# A helical minibinder against a Woesearchaeota nucleotidyltransferase domain

The target is a polymerase beta nucleotidyltransferase domain-containing protein from Candidatus Woesearchaeota, and the binder has 72 residues.

Target sequence: MDYKAEGKNHVYFIKKNIISKLFILNAENYKLSNVLIKHPELEPIFNDIIKKSKCSLIVLFGSYAKGIPKKDSDIDIYIETTSQKIKEEVQKIYGLISVKIGKFNPDDLLVKEIIKNHVIIKGGEEYYEKIKFFE

Starting design: MSIKERRVKEAEEFLKEAAKNIDNKQDFKAAAFGALNILAMMGLYEGFEKIKESLPEEYAKELEKVKEEILQ

Backbone model:
Amino acid sequence: MDYKAEGKNHVYFIKKNIISKLFILNAENYKLSNVLIKHPELEPIFNDIIKKSKCSLIVLFGSYAKGIPKKDSDIDIYIETTSQKIKEEVQKIYGLISVKIGKFNPDDLLVKEIIKNHVIIKGGEEYYEKIKFFE
Amino acid sequence: MSIKERRVKEAEEFLKEAAKNIDNKQDFKAAAFGALNILAMMGLYEGFEKIKESLPEEYAKELEKVKEEILQ
């Protein structure tokens, strides 16, 4: 079996070379493009999150990443940082933003759920390093 | 093997592995876009049919949808 039985860890099957890296990062960009086409109001919010956080890895999860948001759904954002100050500043950008922070450890239950259903806002290469794609 | 032939083979191998490991049609569609978009940038449109023929039918149908998106 070429993949782990514990779930759809899509990156485990990927060959570790530069061309596969291009394919998978392109796939992640396609996912972001689709979210912004469907929810264009998210673009200025994401730009503000990038600017205010100044962090290298920012990931959308939750109902927006799953493609099933409701009108009053939270915008669930994971920022790879340990700074509580950054979390507080980003949550002030817009009332529906819900921020989680941490080191993006693949052993964390929340991170495991994010890996299953996510849209990378920033830091696609760092994301794949954190989940050990290029070991 | 030419660089162009290598790129088509690499995309084919990538998508055959994706088809084995991805159950979610939306995630396969993203992987298909990721590979086919690169082939399209290189003008390697003939590679699309070769890859489609190498996939199980349900995944070949999703690849065809992605091909149509790229070519529009």

The binder's first helix lies across target F13, I14, I19 and F23, and the loop that follows meets target H10 and F13. Its second helix runs along target F23, N26, A27, Y30 and K31, while E69, on its fourth, hydrogen-bonds to target Y30.

Every structure and binding effect described here is computed rather than measured. Each mutant is made from the running best, initially the starting design, and compared with it.

## 1. E17S, I22V and G34D

In the prediction, this combination seems to hurt greatly. Binder E17 and loop residue I22 had rested against target F13, and the backbone of G34 had hydrogen-bonded to target N26. The mutant has no reliable placement. Aspartate may crowd the close approach that glycine allows, but the shortened side chains could also contribute.

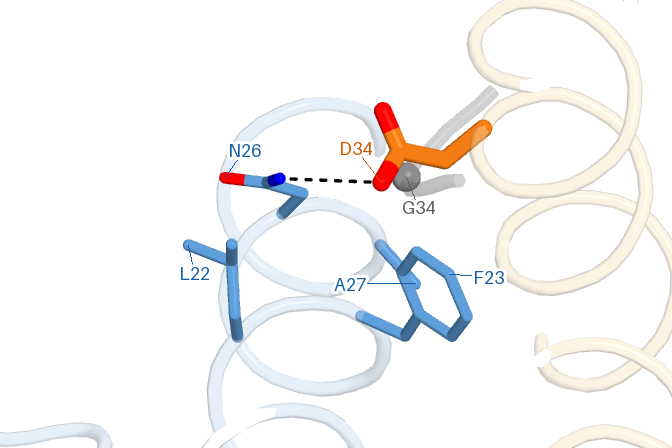
G34D near target L22, F23, N26 and A27, with the old side chain gray, the new one orange and target residues blue. These views use one predicted model apiece and draw its polar contacts as dashes; the description keeps to bonds found in a majority of the models.

## 2. E17V

The E17V mutant's predicted engagement with the target likely remains steady. Valine, on the first helix, gives up glutamate's contact with target F13 and only grazes target Y12. Binder N21 and I22 also leave F13, but N21 finds Y12 and binder F14 reaches target I24, which may compensate. The mutation is not kept.

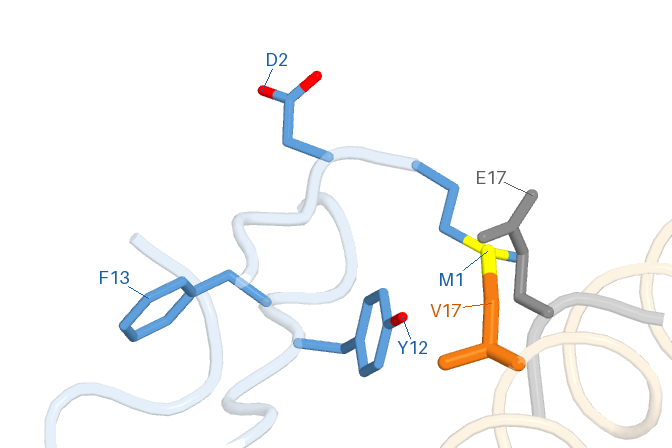
E17V with target M1, D2, Y12 and F13.

## 3. D23E, D27E and M41Q

The computed binding call for this mutant is a gain, and it becomes the running best. Binder D27, on the second helix, had only brushed target K116. The longer E27 forms a salt bridge with target K31 and a hydrogen bond to the backbone of target H118, despite the nearby like charge of target E28. Binder E23 and Q41 make no lasting contact. Glutamate's reach is a plausible explanation, though it is not isolated.

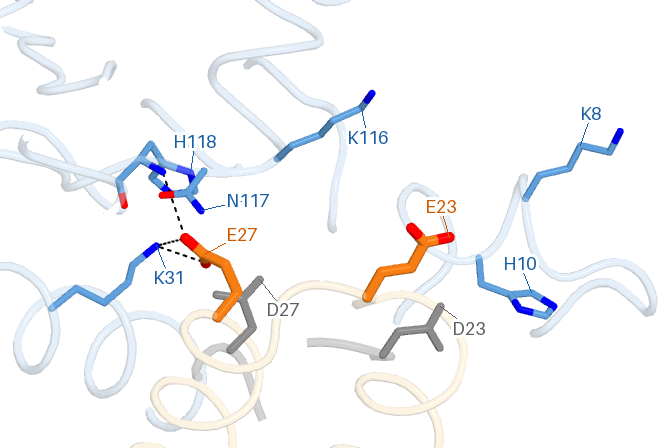
D27E and D23E with target K8, H10, K31, K116, N117 and H118.

## 4. E17D

With E17D included, the binder is predicted to track the running best closely. In this background binder E17 has no persistent contact, and aspartate merely skims target F13 and I14. Shortening it apparently costs little here, and glutamate stays.

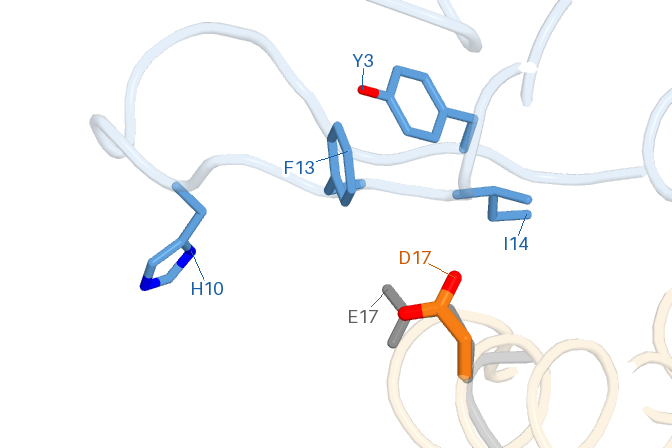
E17D with target Y3, H10, F13 and I14.

## 5. I38V

As a variant of the running best, I38V is predicted to be an equally effective binder. Valine, on the second helix, sits against target L22 and F23 as isoleucine did, and binder E10 gains contact with F23. Isoleucine's extra carbon appears dispensable, but the mutation is not adopted.

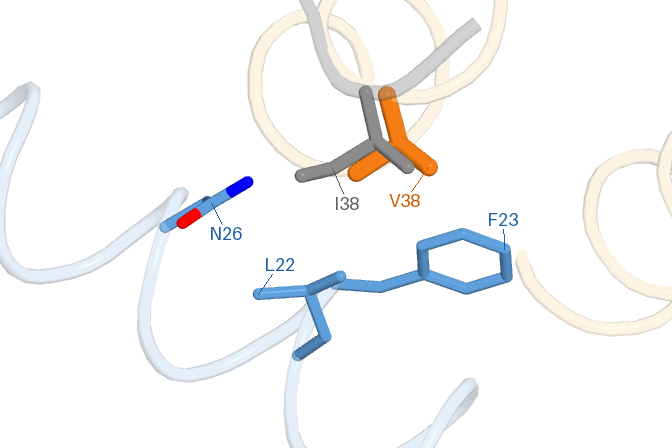
I38V with target L22, F23 and N26.

## 6. F14W and N37K

This pair seems to hurt predicted binding. Tryptophan, on the first helix, keeps phenylalanine's contacts with target F23 and I24 and adds target I14. Binder K37, like the asparagine before it, only brushes target N26. The larger ring may fit less comfortably, but the contacts do not explain the loss.

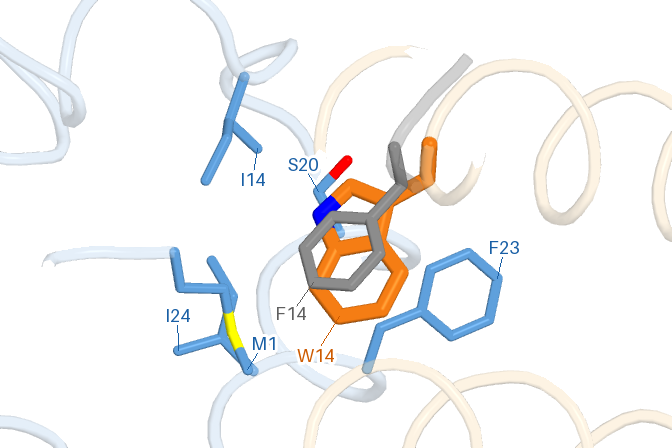
F14W with target M1, I14, S20, F23 and I24.

## 7. E17K, A31G and E69F

This mutant's predicted engagement with the target likely fades sharply, and no dependable bound arrangement emerges. Binder E17 had no stable contact, and A31 only grazed target A27. Phenylalanine cannot replace the hydrogen bond from binder E69 to target Y30, and glycine may loosen the second helix. The effects cannot be separated.

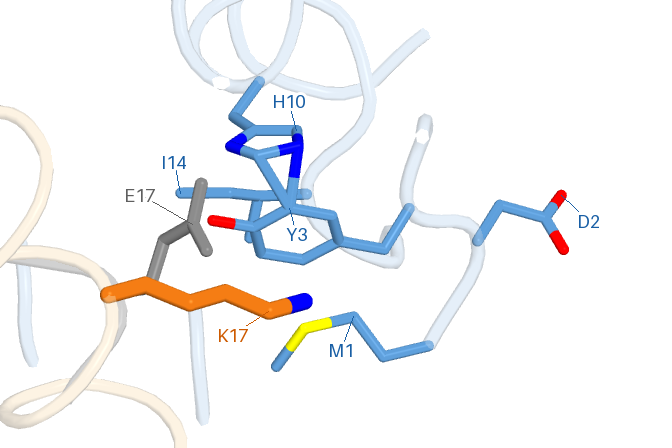
E17K, laid onto the earlier design's pose, with target M1, D2, Y3, H10 and I14.

## 8. F33T and E69M

The computed binding call for this pair is a large loss. Both binder positions face target Y30. Threonine still meets that ring but offers less surface than phenylalanine, while methionine loses glutamate's hydrogen bond and hardly reaches it. Binder A30 also leaves target A27. The tyrosine may need both a broad nonpolar neighbour and a partner for its hydroxyl.

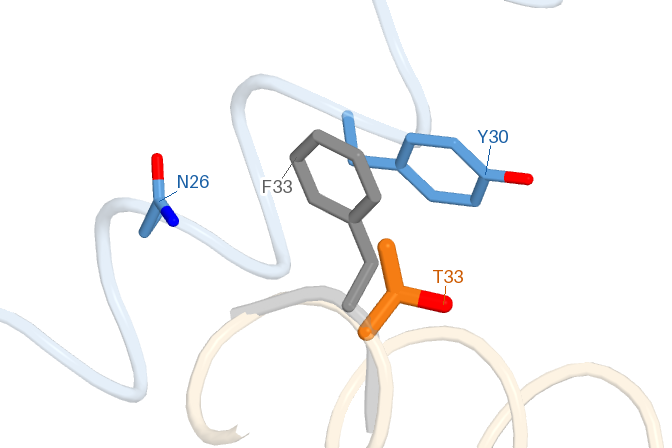
F33T with target N26 and Y30.

## 9. N24I, E27R and K29R

With these mutations included, the binder is predicted to fall far short of the running best. Binder R27 trades glutamate's bonds to target K31 and H118 for a hydrogen bond to the backbone of target K116. Binder R29 holds target Y30 more loosely than lysine did, and loop residue 24 loses its faint contact with target N117. Placing a positive charge near K31 may contribute.

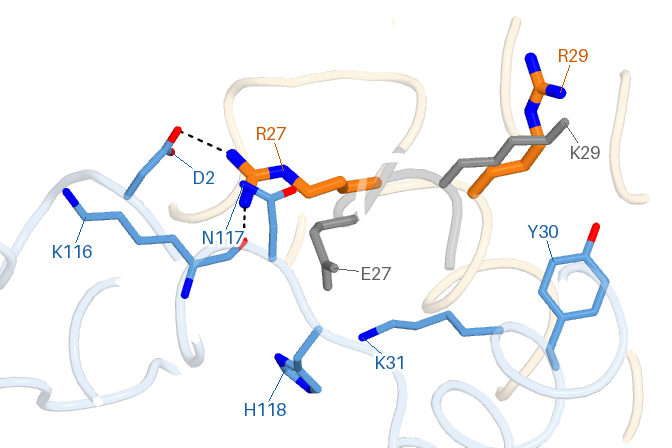
E27R and K29R with target D2, Y30, K31, K116, N117 and H118.

## 10. F14L

As a variant of the running best, F14L is predicted to be a much weaker binder. Binder F14 had nestled against target F23 and I24, whereas the mutant cannot be placed with any certainty. Since leucine is also hydrophobic, this lone mutation suggests that the patch needs the size and flat shape of a phenyl ring.

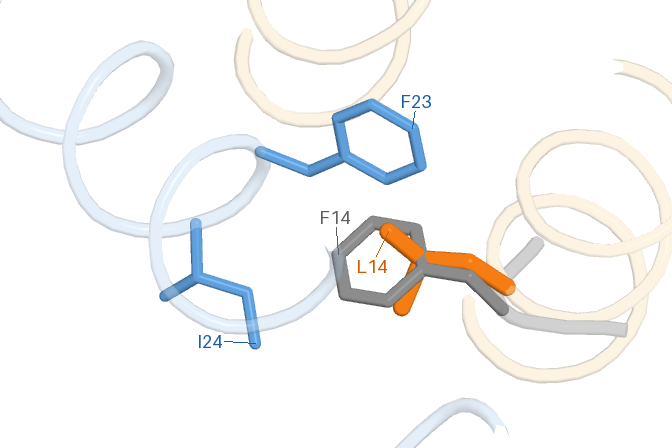
F14L with target F23 and I24.

## 11. E27L

In the prediction, E27L seems to hurt badly. Leucine can form neither the salt bridge with target K31 nor the hydrogen bond to the backbone of target H118, and it only skims target D2. This polar edge of the site appears to need a side chain that can make such bonds.

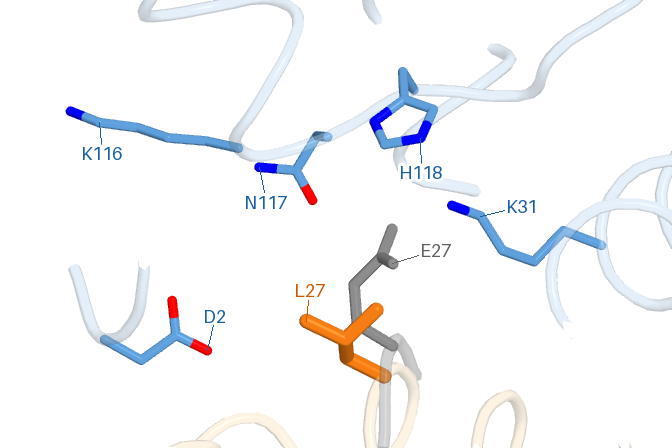
E27L with target D2, K31, K116, N117 and H118.

## 12. N37K and I38T

This mutant's predicted engagement with the target likely intensifies, and it becomes the running best. Threonine keeps isoleucine's contacts with target L22 and F23 and adds a hydrogen bond to target N26, which binder residue 37 still only brushes. The binder shifts: its E13 forms a salt bridge with target K15, its A18 and I22 meet target F13, and its E27 leaves target K31 and E28. Threonine's methyl and hydroxyl suit this boundary between nonpolar and polar surface, although neither mutation is tested alone.

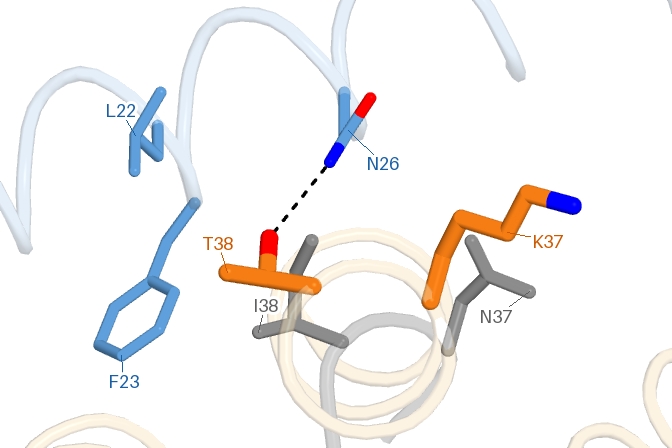
I38T and N37K with target L22, F23 and N26.

## 13. F14I and E27N

The computed binding call for this pair is a loss. Isoleucine meets target S20 and F23 but gives up phenylalanine's contacts with target I14 and I24, and binder E17 and A18 leave target F13. Binder N27 hydrogen-bonds to target N117 and the backbone of target K116, which glutamate only grazed. The new polar bonds apparently fail to offset the altered packing of the first helix.

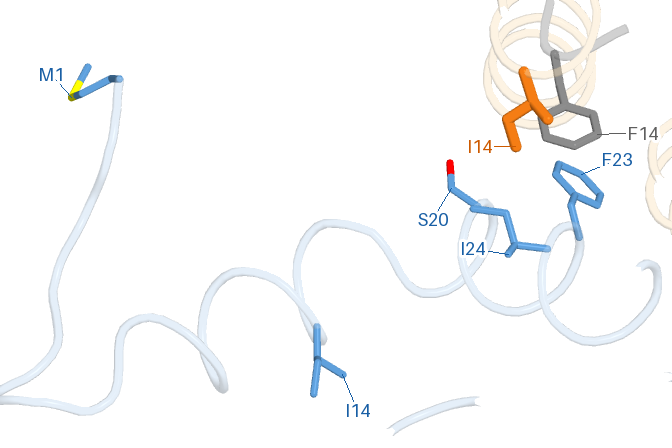
F14I with target M1, I14, S20, F23 and I24.

## 14. E13Y, F14V and M42N

With these mutations included, the binder is predicted to underperform the running best by a wide margin, and its position is unresolved. Tyrosine removes the charge that paired with target K15, valine replaces the ring that met target I14, F23 and I24, and asparagine puts a polar group where methionine skimmed target I19 and L22. Losing the ring is a likely contributor, given F14L.

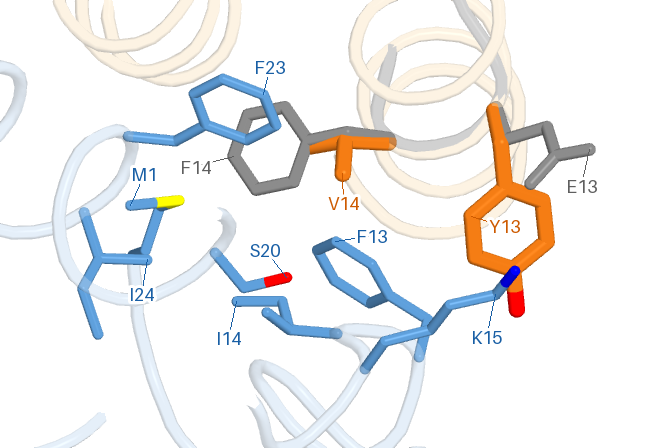
F14V and E13Y, laid onto the earlier design's pose, with target M1, F13, I14, K15, S20, F23 and I24.

## 15. R7K and F14L

As a variant of the running best, this mutant is predicted to be a far weaker binder. Leucine retains target F23 but loses target I14 and I24, and lysine only grazes target I19, where arginine had rested. Binder A18 and I22 leave target F13. New contacts from binder T38 and M42 apparently cannot compensate, and the result agrees with F14L alone.

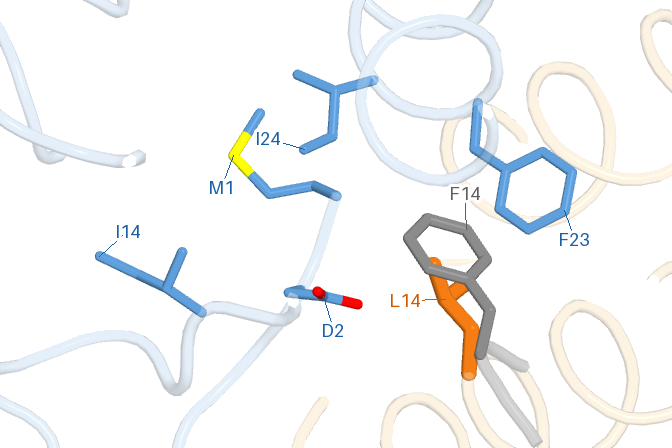
F14L with target M1, D2, I14, F23 and I24.

## 16. F33K, G34A and T38I

In the prediction, these second-helix mutations seem to hurt severely, leaving no trustworthy pose. Lysine removes the ring beside target Y30, and isoleucine removes the hydroxyl bonded to target N26. Alanine adds bulk where glycine lay close to target F23, N26 and A27. Isoleucine was accommodated earlier, so suspicion falls more on the other mutations.

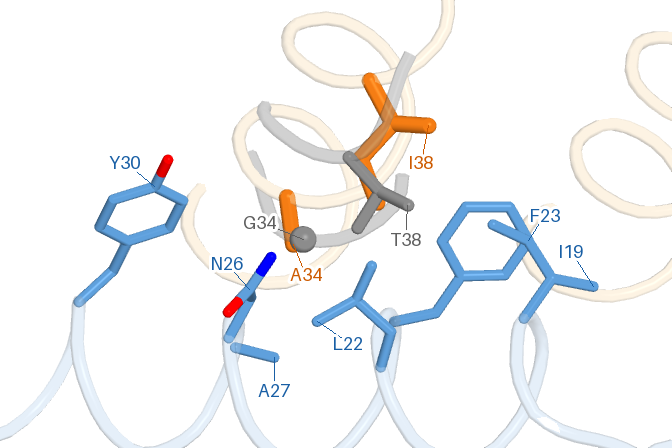
T38I and G34A with target I19, L22, F23, N26, A27 and Y30.

## 17. E10H and A18F

This mutant's predicted engagement with the target likely remains steady, though the binder shifts. On the first helix, residue 10 moves from target I19 to target N17 and F23, and residue 18 from target F13 to target F133. The salt bridge from binder E13 to target K15 goes, while that from binder E27 to target K31 returns. These exchanges may cancel, and neither mutation is kept.

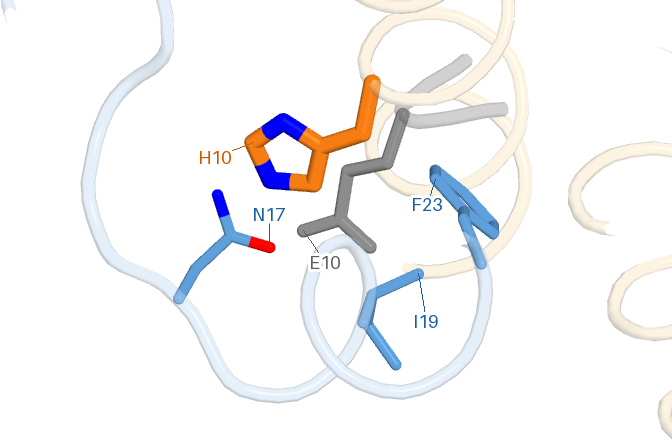
E10H with target N17, I19 and F23.

## 18. A31L

The computed binding call for A31L is a gain, and it becomes the running best. Alanine, on the second helix, had lightly touched target A27, and leucine brushes both that residue and target F13. It may fill a gap or steady the binder's helices, but such faint contacts do not establish the cause.

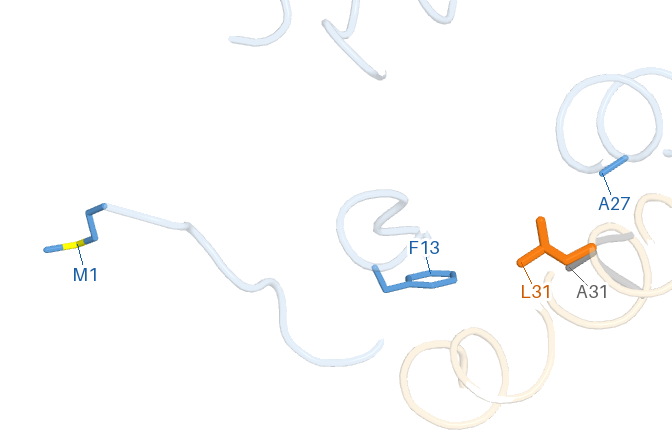
A31L with target M1, F13 and A27.

## 19. E17D

With E17D included, the binder is predicted to underperform the running best. Binder E17 now rests against target F13, whereas the shorter aspartate only grazes target M1. As the binder shifts, its A18 and I22 leave F13 and its K29 leaves target Y30, although its E27 regains the salt bridge with target K31. Since E17D and E17V were neutral in earlier backgrounds, the cost probably reflects this wider rearrangement.

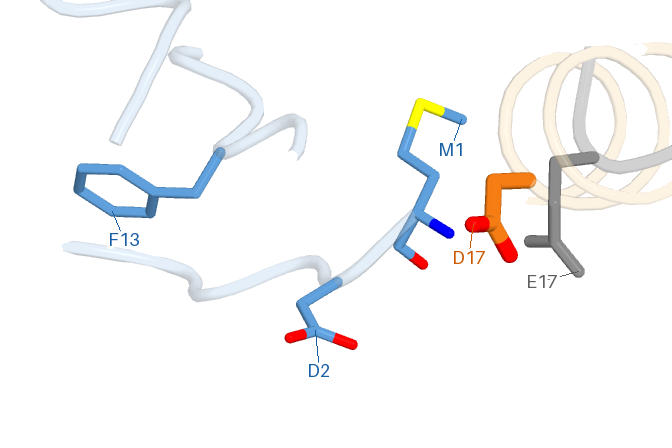
E17D with target M1, D2 and F13.

## What the target wants

The overall best is mutant 18, carrying D23E, D27E, A31L, N37K, I38T and M41Q. It is predicted to bind far better than the starting design, with a confidently modelled interface.

Final design: MSIKERRVKEAEEFLKEAAKNIENKQEFKALAFGALKTLAQMGLYEGFEKIKESLPEEYAKELEKVKEEILQ

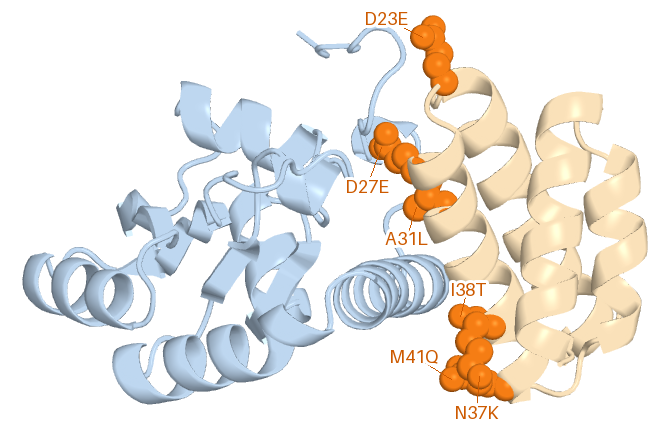
The whole final complex, with the target pale blue, the binder pale orange and side chains that differ from the start as orange spheres.

The predictions favor phenylalanine at binder position 14, against target I14, F23 and I24. Every mutant that replaces it fares worse. Around it, binder R7 and E10 cover target I19, while E17, A18, N21 and I22 gather at target F13.

On the second helix, they favor leucine at 31 and glutamate at 27, which in the final model hydrogen-bonds to the backbone of target N9. Threonine at 38, introduced with K37, meets target L22 and F23 and joins binder Q41 in hydrogen-bonding to target N26. Target Y30 appears to prefer an aromatic ring at binder 33 and a hydrogen-bond acceptor at 69, and glycine seems safest at 34, though these positions change only in combinations.

The predictions argue most directly against leucine at binder 14 or 27 and, in the final background, aspartate at 17.